Interviewer: The target is a DUF371 domain-containing protein from Halopiger, and the stretch shown may be one domain of it: MEEIIHARGHENVSAEHASTFEVTTDDYLTPAGDCILAIEADRAPADFDPDFIAACQDREATITFEIEADGHRDSVVGRGDPDLEFTNERSAVGRTSEYVDDRTIMNGAAFAAEGFDRELVEALADGAEATVTITVE
The starting binder is a minibinder of 69 residues: GKSKAQIVAEVYLKYRKEKDGEIIVKELKKRGLNVKLKPEELYDYVGSPAPQRVEKGEDSKPVDEFLKN

Modelled complex:
Amino acid sequence: MEEIIHARGHENVSAEHASTFEVTTDDYLTPAGDCILAIEADRAPADFDPDFIAACQDREATITFEIEADGHRDSVVGRGDPDLEFTNERSAVGRTSEYVDDRTIMNGAAFAAEGFDRELVEALADGAEATVTITVE
Amino acid sequence: GKSKAQIVAEVYLKYRKEKDGEIIVKELKKRGLNVKLKPEELYDYVGSPAPQRVEKGEDSKPVDEFLKN
């Protein structure tokens, strides 16, 4: 099962945060937003299909976040959690920790913003259009 | 004065390169703010987009969710 988000990069994309990564519907990014990979996302967790959400609400679920921009792609694997909410209307956040809130789409991720491929991050920092694919198994 | 959200954002931005929530908890406590999250959860939570939204004056909700009243 998968969900697709269309977004874009921004000149302030740094992808330096060690424990989270994020895609947001916000139309701005400041240097403070060091977890954010892409902005102007066309969808947020609250927009996801109920069957996809239910599949993610299982600690045995494997969730993969993939982002592609300008021919560069990378992905990270994390886990589902019964406590995932998928109720936030602005941001989707993956985390290496166990923490869960209404933005969280996976926890236990293998890496966070700082772990994404540098060529991909450079494309995002150039403002490239981005396609995010979130898959649950 | 500064709001609680502004103080949290300033502490995060000052210490974020340490990548250590215990440092952030300590610095918030020096400024009279007690945190209900674990240190690793605080770094994790605050590093999500809250600092830039505080800079824009939009959102104190993330701060209220992890500070003790």

Designer: Everything said here about binding, contacts included, is presumably a reasonable guess by a structure prediction model; none of it is measured.

Interviewer: The first design carries three mutations: Y to S at position 43, Q to L at position 52 and E to L at position 58. True or false: they change binding very little?

Designer: Y43, in the binder's third helix, packs on the target's H17, A18 and S19 and hydrogen-bonds in that loop. Q52, in helix 4, packs on the target's Y28, L29 and T30 and bonds to T30's backbone. E58, in the loop that follows, has a salt bridge with the target's R90 and a hydrogen bond to Y28. The answer is false: binding is predicted to deteriorate. The model can't place the variant reliably, so new contacts can't be read. The likely reason is the joint loss of an aromatic ring, an amide and a charge, in shares nobody can separate.

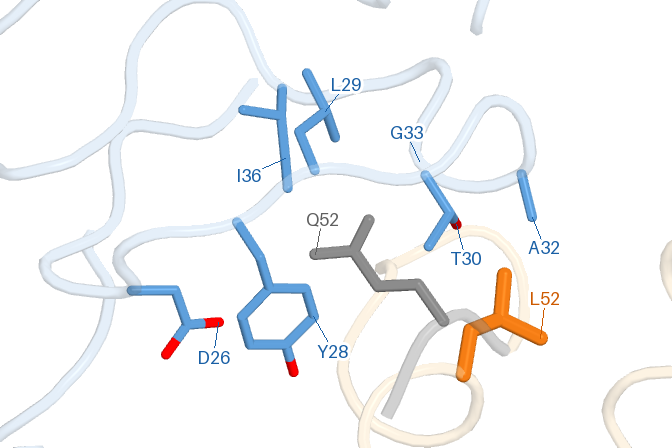
Q to L at position 52, with the old side chain in gray, the new one in orange and the target's D26, Y28, L29, T30, A32, G33 and I36 in blue. The close-ups each come from a single predicted structure, whose polar contacts are dashed; the text counts only contacts that most of the models share.

Interviewer: Next come L to V at position 13, L to K at position 37 and A to V at position 50. Is complex formation favoured or disfavoured?

Designer: L13, in helix 1, packs on the target's A32. L37, in a loop, only skims the target's Y99, and A50, in helix 4, has no lasting contact. Complex formation is predicted to be favoured, so this design becomes the reference. V13 now just grazes A32, K37 touches nothing steadily and V50 comes near the target's R103. Elsewhere, the binder's Y12 gains packing on H17 and its F66 on Y99, while D44 loses packing on R95. The new side chains themselves explain little of the gain.

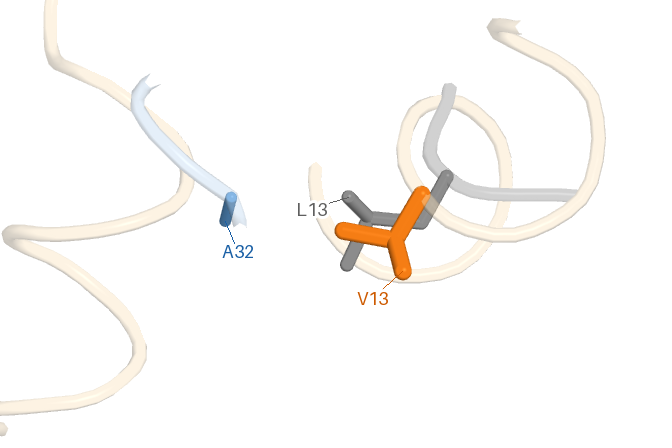
L to V at position 13, beside the target's A32.

Interviewer: Then D to Y at position 44 and K to N at position 56. Tighter or looser?

Designer: D44, in helix 3, forms a salt bridge with the target's R95 and hydrogen bonds to S19 and S97. K56, in helix 4, packs on the target's Y28. Looser, by a large predicted margin; the reference stays. The variant's pose is too uncertain to show new contacts. Tyrosine has no negative charge to offer R95, which probably hurts, but the share of position 56 is unknown.

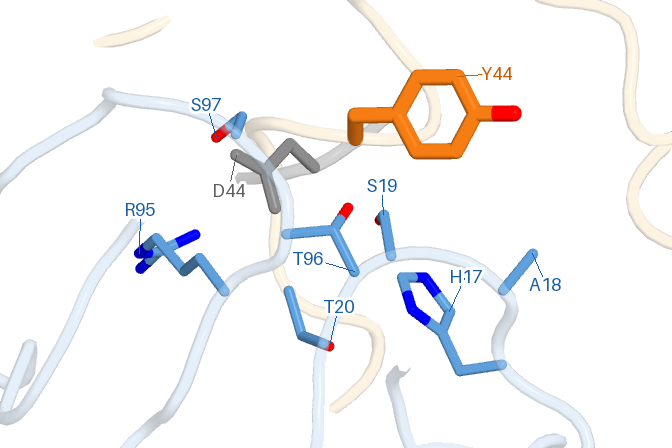
D to Y at position 44, with the target's H17, A18, S19, T20, R95, T96 and S97.

Interviewer: What about I to L at position 23 with P to S at position 49? Is binding diminished?

Designer: I23, in helix 2, has no steady contact with the target. P49, at the start of helix 4, packs on the target's E22. Binding is not diminished; it is predicted to be enhanced, and this is the new reference. L23 still touches nothing, while S49 hydrogen-bonds to the target's E22 and R103. The binder's R16 also gains a salt bridge with the target's E16, though Y12 loses its packing on H17. Serine probably helps by bringing a polar group to a polar spot, but the pair isn't separated.

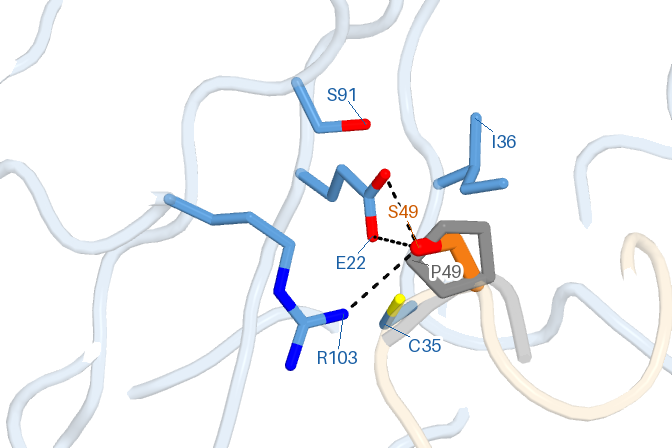
P to S at position 49, with the target's E22, C35, I36, S91 and R103.

Interviewer: Now a single mutation, N to Q at position 69. In which direction does it push binding?

Designer: N69 is the binder's last residue, in a loop away from the target. The predicted push is upward, and the design becomes the reference. Q69 touches nothing either. Small shifts appear elsewhere: D44 gains packing on the target's S19, while S49 loses its bond to R103. The contacts don't explain the improvement.

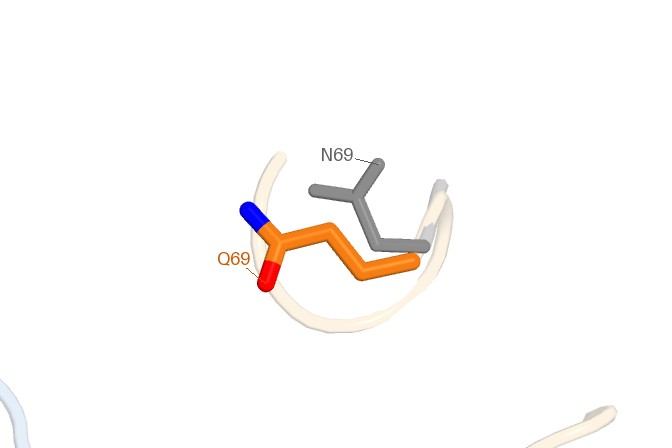
N to Q at position 69, with no target residue close enough to be drawn.

Interviewer: Hypothetically, would G to R at position 47 plus K to I at position 56 make this binder worse or better?

Designer: G47, in the loop before helix 4, lies lightly against the target's H17, T20, D34 and C35. K56 packs on Y28. Much worse, the model predicts, and the reference stands. There is no dependable pose to inspect. A bulky, charged side chain is probably hard to fit where glycine sits so near the target, though isoleucine at 56 may contribute.

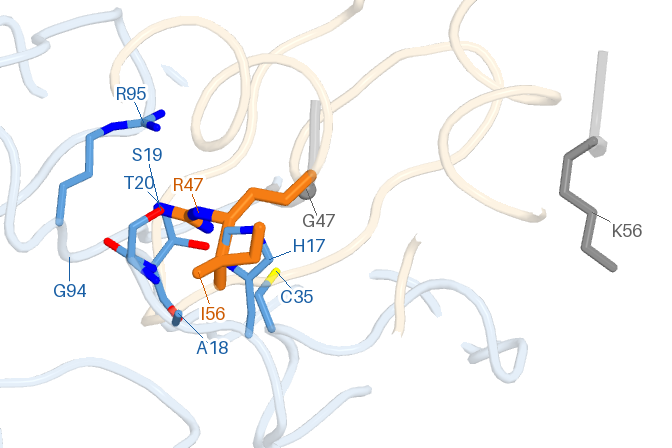
G to R at position 47 and K to I at position 56, laid onto the reference's pose, with the target's H17, A18, S19, T20, C35, G94 and R95.

Interviewer: R to Q at position 53 and E to D at position 55. True or false: very little changes?

Designer: R53, in helix 4, forms salt bridges with the target's E22 and D26, hydrogen-bonds to T24 and S91, and packs on R90 despite the like charge. E55, in the same helix, lightly touches T30 and A32. False; binding is predicted to deteriorate badly, so the reference is kept. Q53 retains only the packing on R90, whereas D55 gains a hydrogen bond to T30. Glutamine is neutral and can't pair with the two acids, a likely cause, although this design doesn't separate the two mutations.

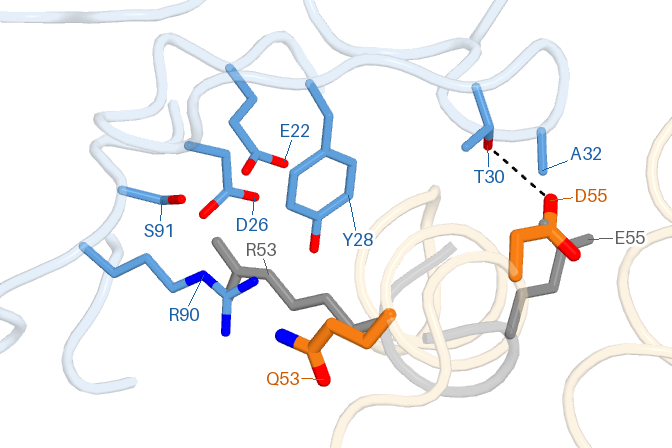
R to Q at position 53 and E to D at position 55, with the target's E22, D26, Y28, T30, A32, R90 and S91.

Interviewer: Then take R to Q at position 53 alone. Is complex formation favoured or disfavoured?

Designer: The old arginine is the same one, bridging the target's E22 and D26. Disfavoured, again strongly, in the prediction; the reference remains. Q53 still packs on R90 but loses the salt bridges and the bonds to T24 and S91. With nothing else mutated, the missing positive charge is the likeliest reason.

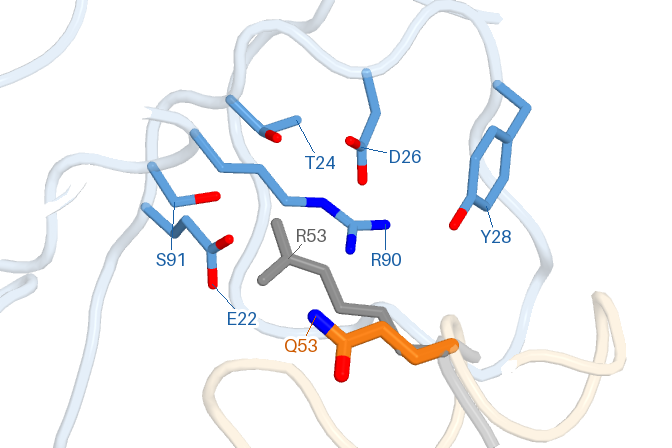
R to Q at position 53, with the target's E22, T24, D26, Y28, R90 and S91.

Interviewer: Three together: Y to Q at position 43, E to Q at position 55 and F to G at position 66. Tighter or looser?

Designer: Y43 packs on the target's H17, A18 and S19, E55 skims T30 and A32, and F66, in helix 5, packs on Y99. Looser, and by a lot, according to the model; the reference is unchanged. The new contacts can't be read with any confidence. Losing two aromatic rings is a plausible cause, with the shares unresolved.

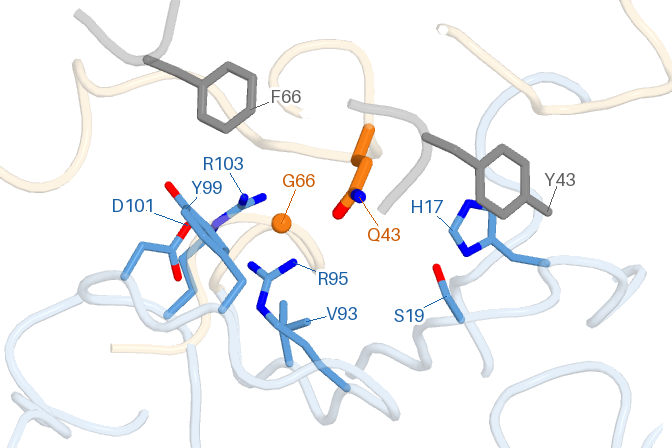
Y to Q at position 43 and F to G at position 66, laid onto the reference's pose, with the target's H17, S19, V93, R95, Y99, D101 and R103.

Interviewer: Y to S at position 12, by itself. Is binding diminished?

Designer: Y12, in helix 1, packs on and hydrogen-bonds to the target's H17 and D34. Yes, binding is predicted to be diminished, and the reference holds. S12 makes no steady contact, and the binder's R16 loses its salt bridge with D34. Serine is probably too small to replace the tyrosine.

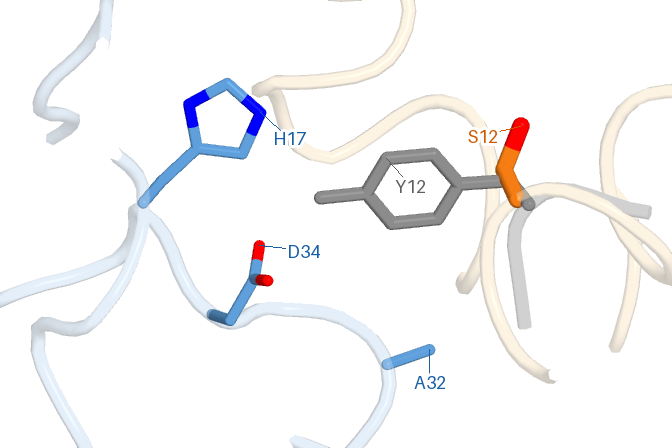
Y to S at position 12, with the target's H17, A32 and D34.

Interviewer: Q to D at position 52 with R to E at position 53. Which way does binding go?

Designer: Q52 packs on the target's Y28, L29 and T30 and hydrogen-bonds to T30. R53 pairs with E22 and D26. Downward, steeply, in the prediction, so the reference stays put. No trustworthy pose emerges. Two new negative charges near the target's acidic E22 and D26 would be expected to repel.

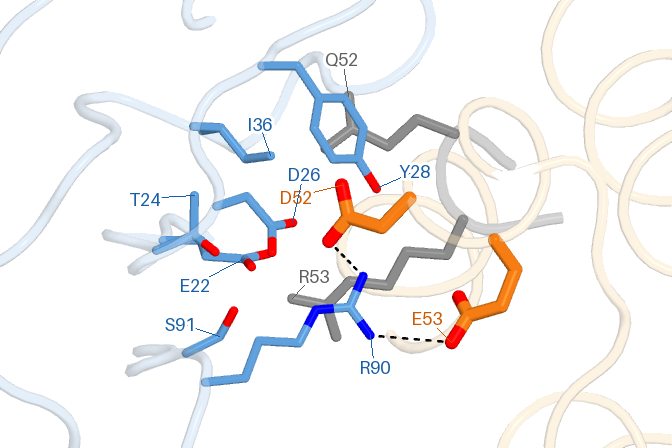
Q to D at position 52 and R to E at position 53, with the target's E22, T24, D26, Y28, I36, R90 and S91.

Interviewer: Suppose Q to L at position 52 comes with K to R at position 56. Better or worse?

Designer: Q52 has the contacts just described, and K56 packs on the target's Y28. Neither better nor worse: predicted binding is about the same, and the reference is kept. L52 only grazes E22, G33 and I36, but R56 forms a salt bridge with D26 and packs on R90. The binder's R53 loses its own bridge to D26. The new charge pair may offset what glutamine gave up.

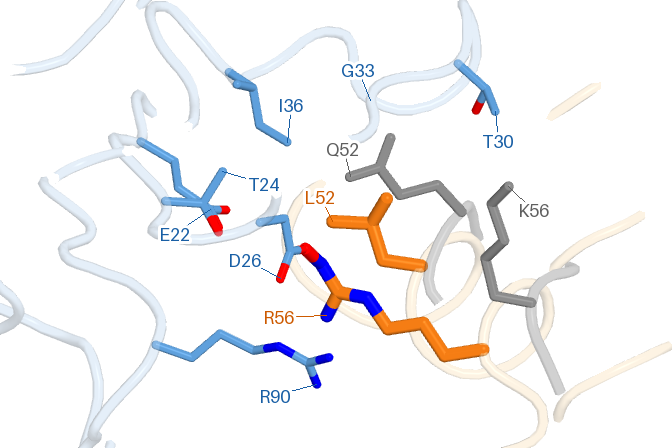
Q to L at position 52 and K to R at position 56, with the target's E22, T24, D26, T30, G33, I36 and R90.

Interviewer: E to T at position 55 and F to V at position 66. True or false: hardly any effect?

Designer: E55 lightly touches the target's T30 and A32, and F66 packs on Y99. False; binding is predicted to deteriorate, and the reference survives. Neither T55 nor V66 keeps a steady contact, and the binder's S48 loses its packing on T20. Valine lacks the ring that met Y99, a possible cause, but the two mutations can't be told apart.

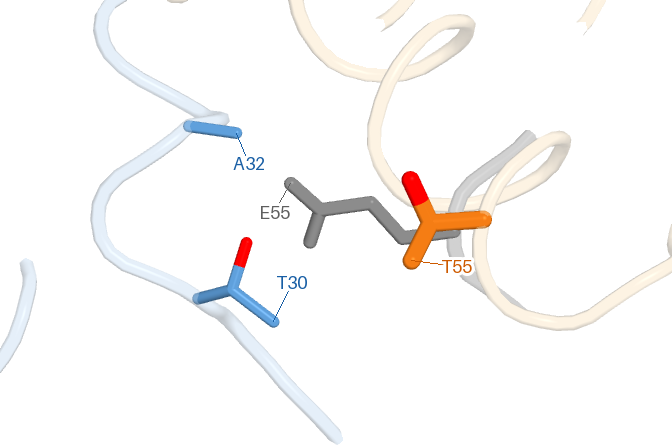
E to T at position 55, with the target's T30 and A32.

Interviewer: Y to L at position 43 and E to F at position 58. Favoured or disfavoured?

Designer: Y43 packs on the target's H17, A18 and S19, and E58 has its salt bridge with R90 and hydrogen bond to Y28. Disfavoured, strongly, by the prediction; the reference remains. L43 keeps just a backbone hydrogen bond to H17, and F58 only brushes Y28 and R90. Phenylalanine has no charge for R90, and leucine has neither ring nor hydroxyl, so both probably cost something.

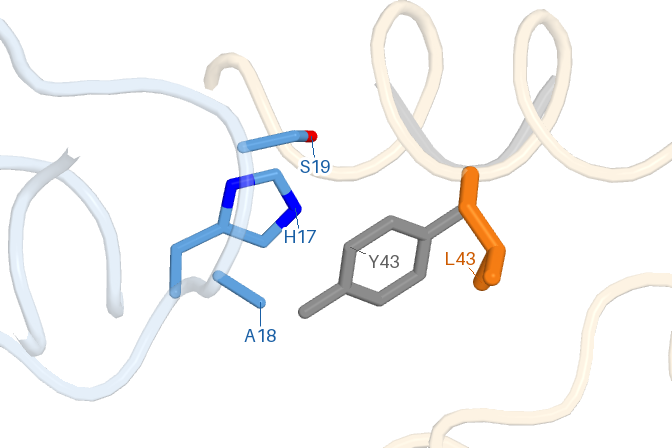
Y to L at position 43, with the target's H17, A18 and S19.

Interviewer: K to I at position 19 and D to A at position 44. Tighter or looser?

Designer: K19, in the loop after helix 1, forms a salt bridge with the target's E114 and bonds to E16's backbone. D44 has its salt bridge with R95 and hydrogen bonds to S19 and S97. Looser, the model says, by a wide margin; the reference is retained. The pose is too doubtful to read. Both replacements are uncharged, so two salt bridges are probably lost together.

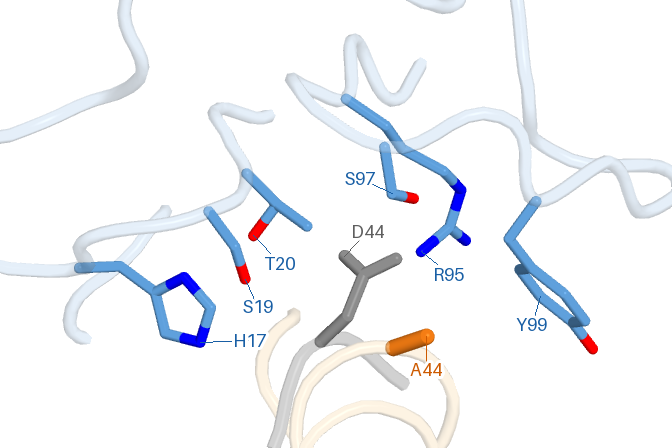
D to A at position 44, with the target's H17, S19, T20, R95, S97 and Y99.

Interviewer: K to S at position 19, G to M at position 47 and S to D at position 49. Is binding diminished?

Designer: K19 pairs with the target's E114, G47 lies lightly against the loop around D34, and S49 hydrogen-bonds to E22. Yes, greatly diminished in the prediction, so the reference stands. The new serine touches nothing steadily. M47 packs on the target's T20, V93 and R103, and D49 gains a salt bridge with R103 but sits against E22. Y43 also loses its hydrogen bonds to H17 and A18. Acid beside acid and the lost lysine are likely costs, not separable here.

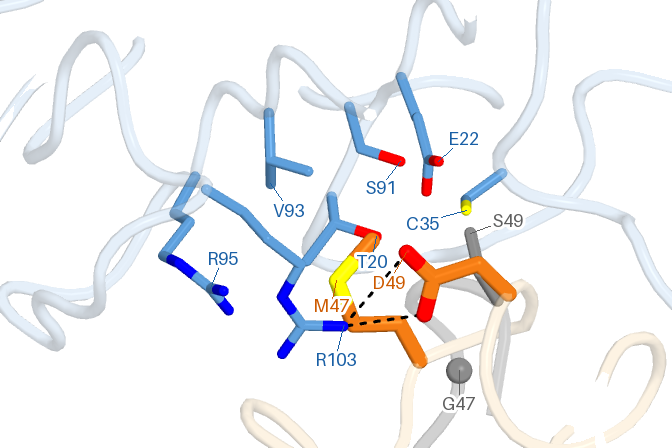
S to D at position 49 and G to M at position 47, with the target's T20, E22, C35, S91, V93, R95 and R103.

Interviewer: R to K at position 53, E to L at position 55 and K to I at position 56. In which direction?

Designer: R53 bridges the target's E22 and D26, E55 skims T30 and A32, and K56 packs on Y28. Downward, in the prediction, and the reference is unchanged. K53 is left only near the like-charged R90, L55 has no steady contact, and I56 still packs on Y28. Lysine keeps the charge but not arginine's pairings, which probably matters, though three mutations are mixed.

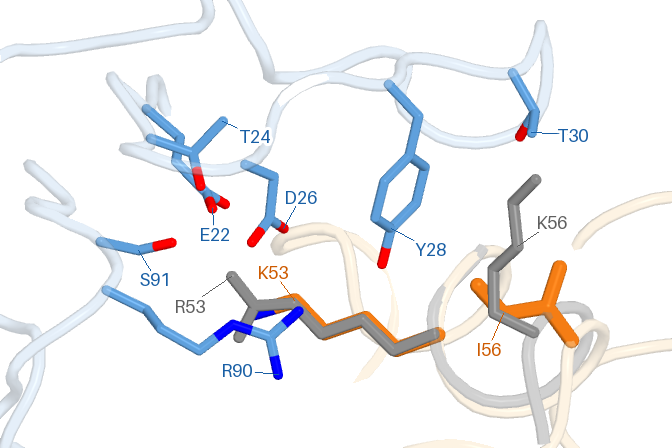
R to K at position 53 and K to I at position 56, with the target's E22, T24, D26, Y28, T30, R90 and S91.

Interviewer: K to S at position 38 with P to I at position 51. Worse or better?

Designer: K38, in a loop, touches nothing on the target, and P51, in helix 4, only grazes A32. Better, by prediction, and this becomes the reference. S38 and I51 contact no more than their predecessors did. Elsewhere R16 gains a hydrogen bond to the backbone of the target's P31, and K19 packs on E16, while S48 loses contacts with T20 and R103. The mutated positions don't explain the gain.

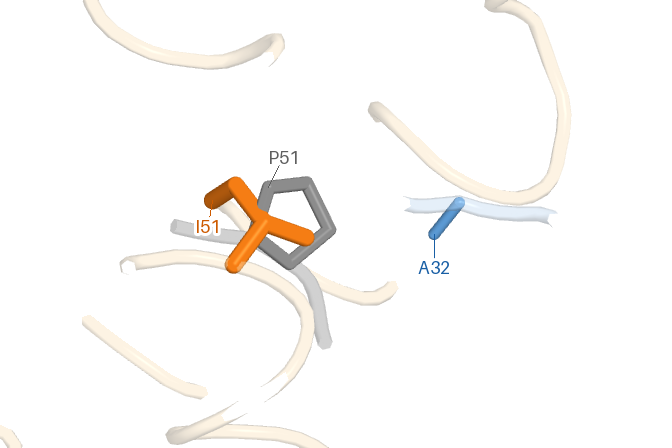
P to I at position 51, beside the target's A32.

Interviewer: And Q to L at position 52 alone. True or false: little changes?

Designer: In this reference Q52 hydrogen-bonds to the target's D26 and to the backbones of Y28 and T30, and packs on Y28, L29 and T30. False; binding is predicted to deteriorate sharply, and the reference stays. The variant has no reliable pose. Leucine can't make those hydrogen bonds, the probable cause. Beside R56 the same mutation was neutral, so that arginine may have compensated, though the reference was also different then.

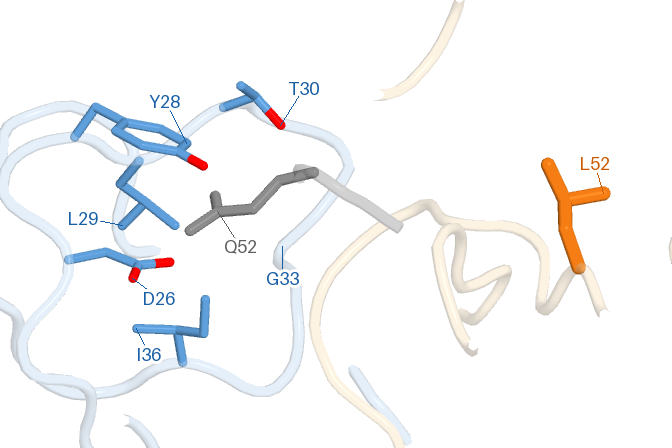
Q to L at position 52, laid onto the reference's pose, with the target's D26, Y28, L29, T30, G33 and I36.

Interviewer: Which design ends up best?

Designer: The one that combines V13, L23, K37, S38, V50, S49, I51 and Q69. It is predicted to bind far better than the start: GKSKAQIVAEVYVKYRKEKDGELIVKELKKRGLNVKKSPEELYDYVGSSVIQRVEKGEDSKPVDEFLKQ

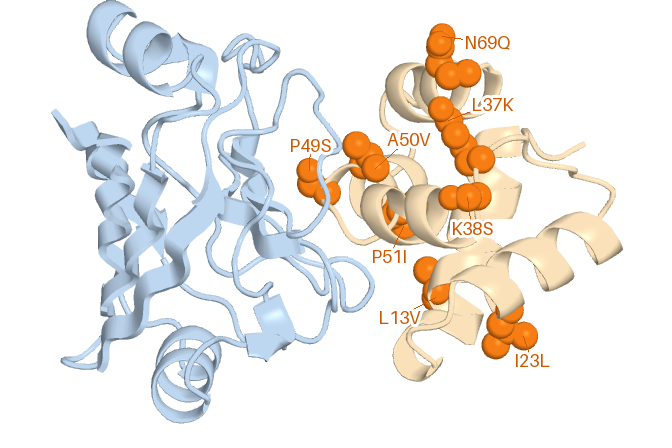
The whole final complex, with the target in pale blue, the binder in pale orange and the side chains that differ from the start as orange spheres.

Interviewer: So what does this target want from a binder?

Designer: The predictions favor a polar, charge-matched surface. The clearest case is position 53, which wants arginine for the target's E22 and D26: glutamine alone costs a lot, and lysine or glutamate fares badly in company. Position 52 wants glutamine, unless perhaps an arginine at 56 makes up for it. Position 12 wants a tyrosine to reach H17 and D34.

Other positions are tested only in combination, so the advice is softer. Tyrosine at 43 suits the H17 to S19 loop, an acid at 44 suits R95, an acid at 58 suits R90, and a lysine at 19 suits E114. An aromatic at 66 seems useful against Y99. Serine at 49 looks good next to E22, glycine at 47 looks safer than a large side chain, and glutamate at 55 is best left alone.

What to avoid is acid facing E22 and D26, and greasy or neutral replacements where a salt bridge exists. Positions away from the target can matter too: glutamine at 69 is predicted to help, for reasons the contacts don't show.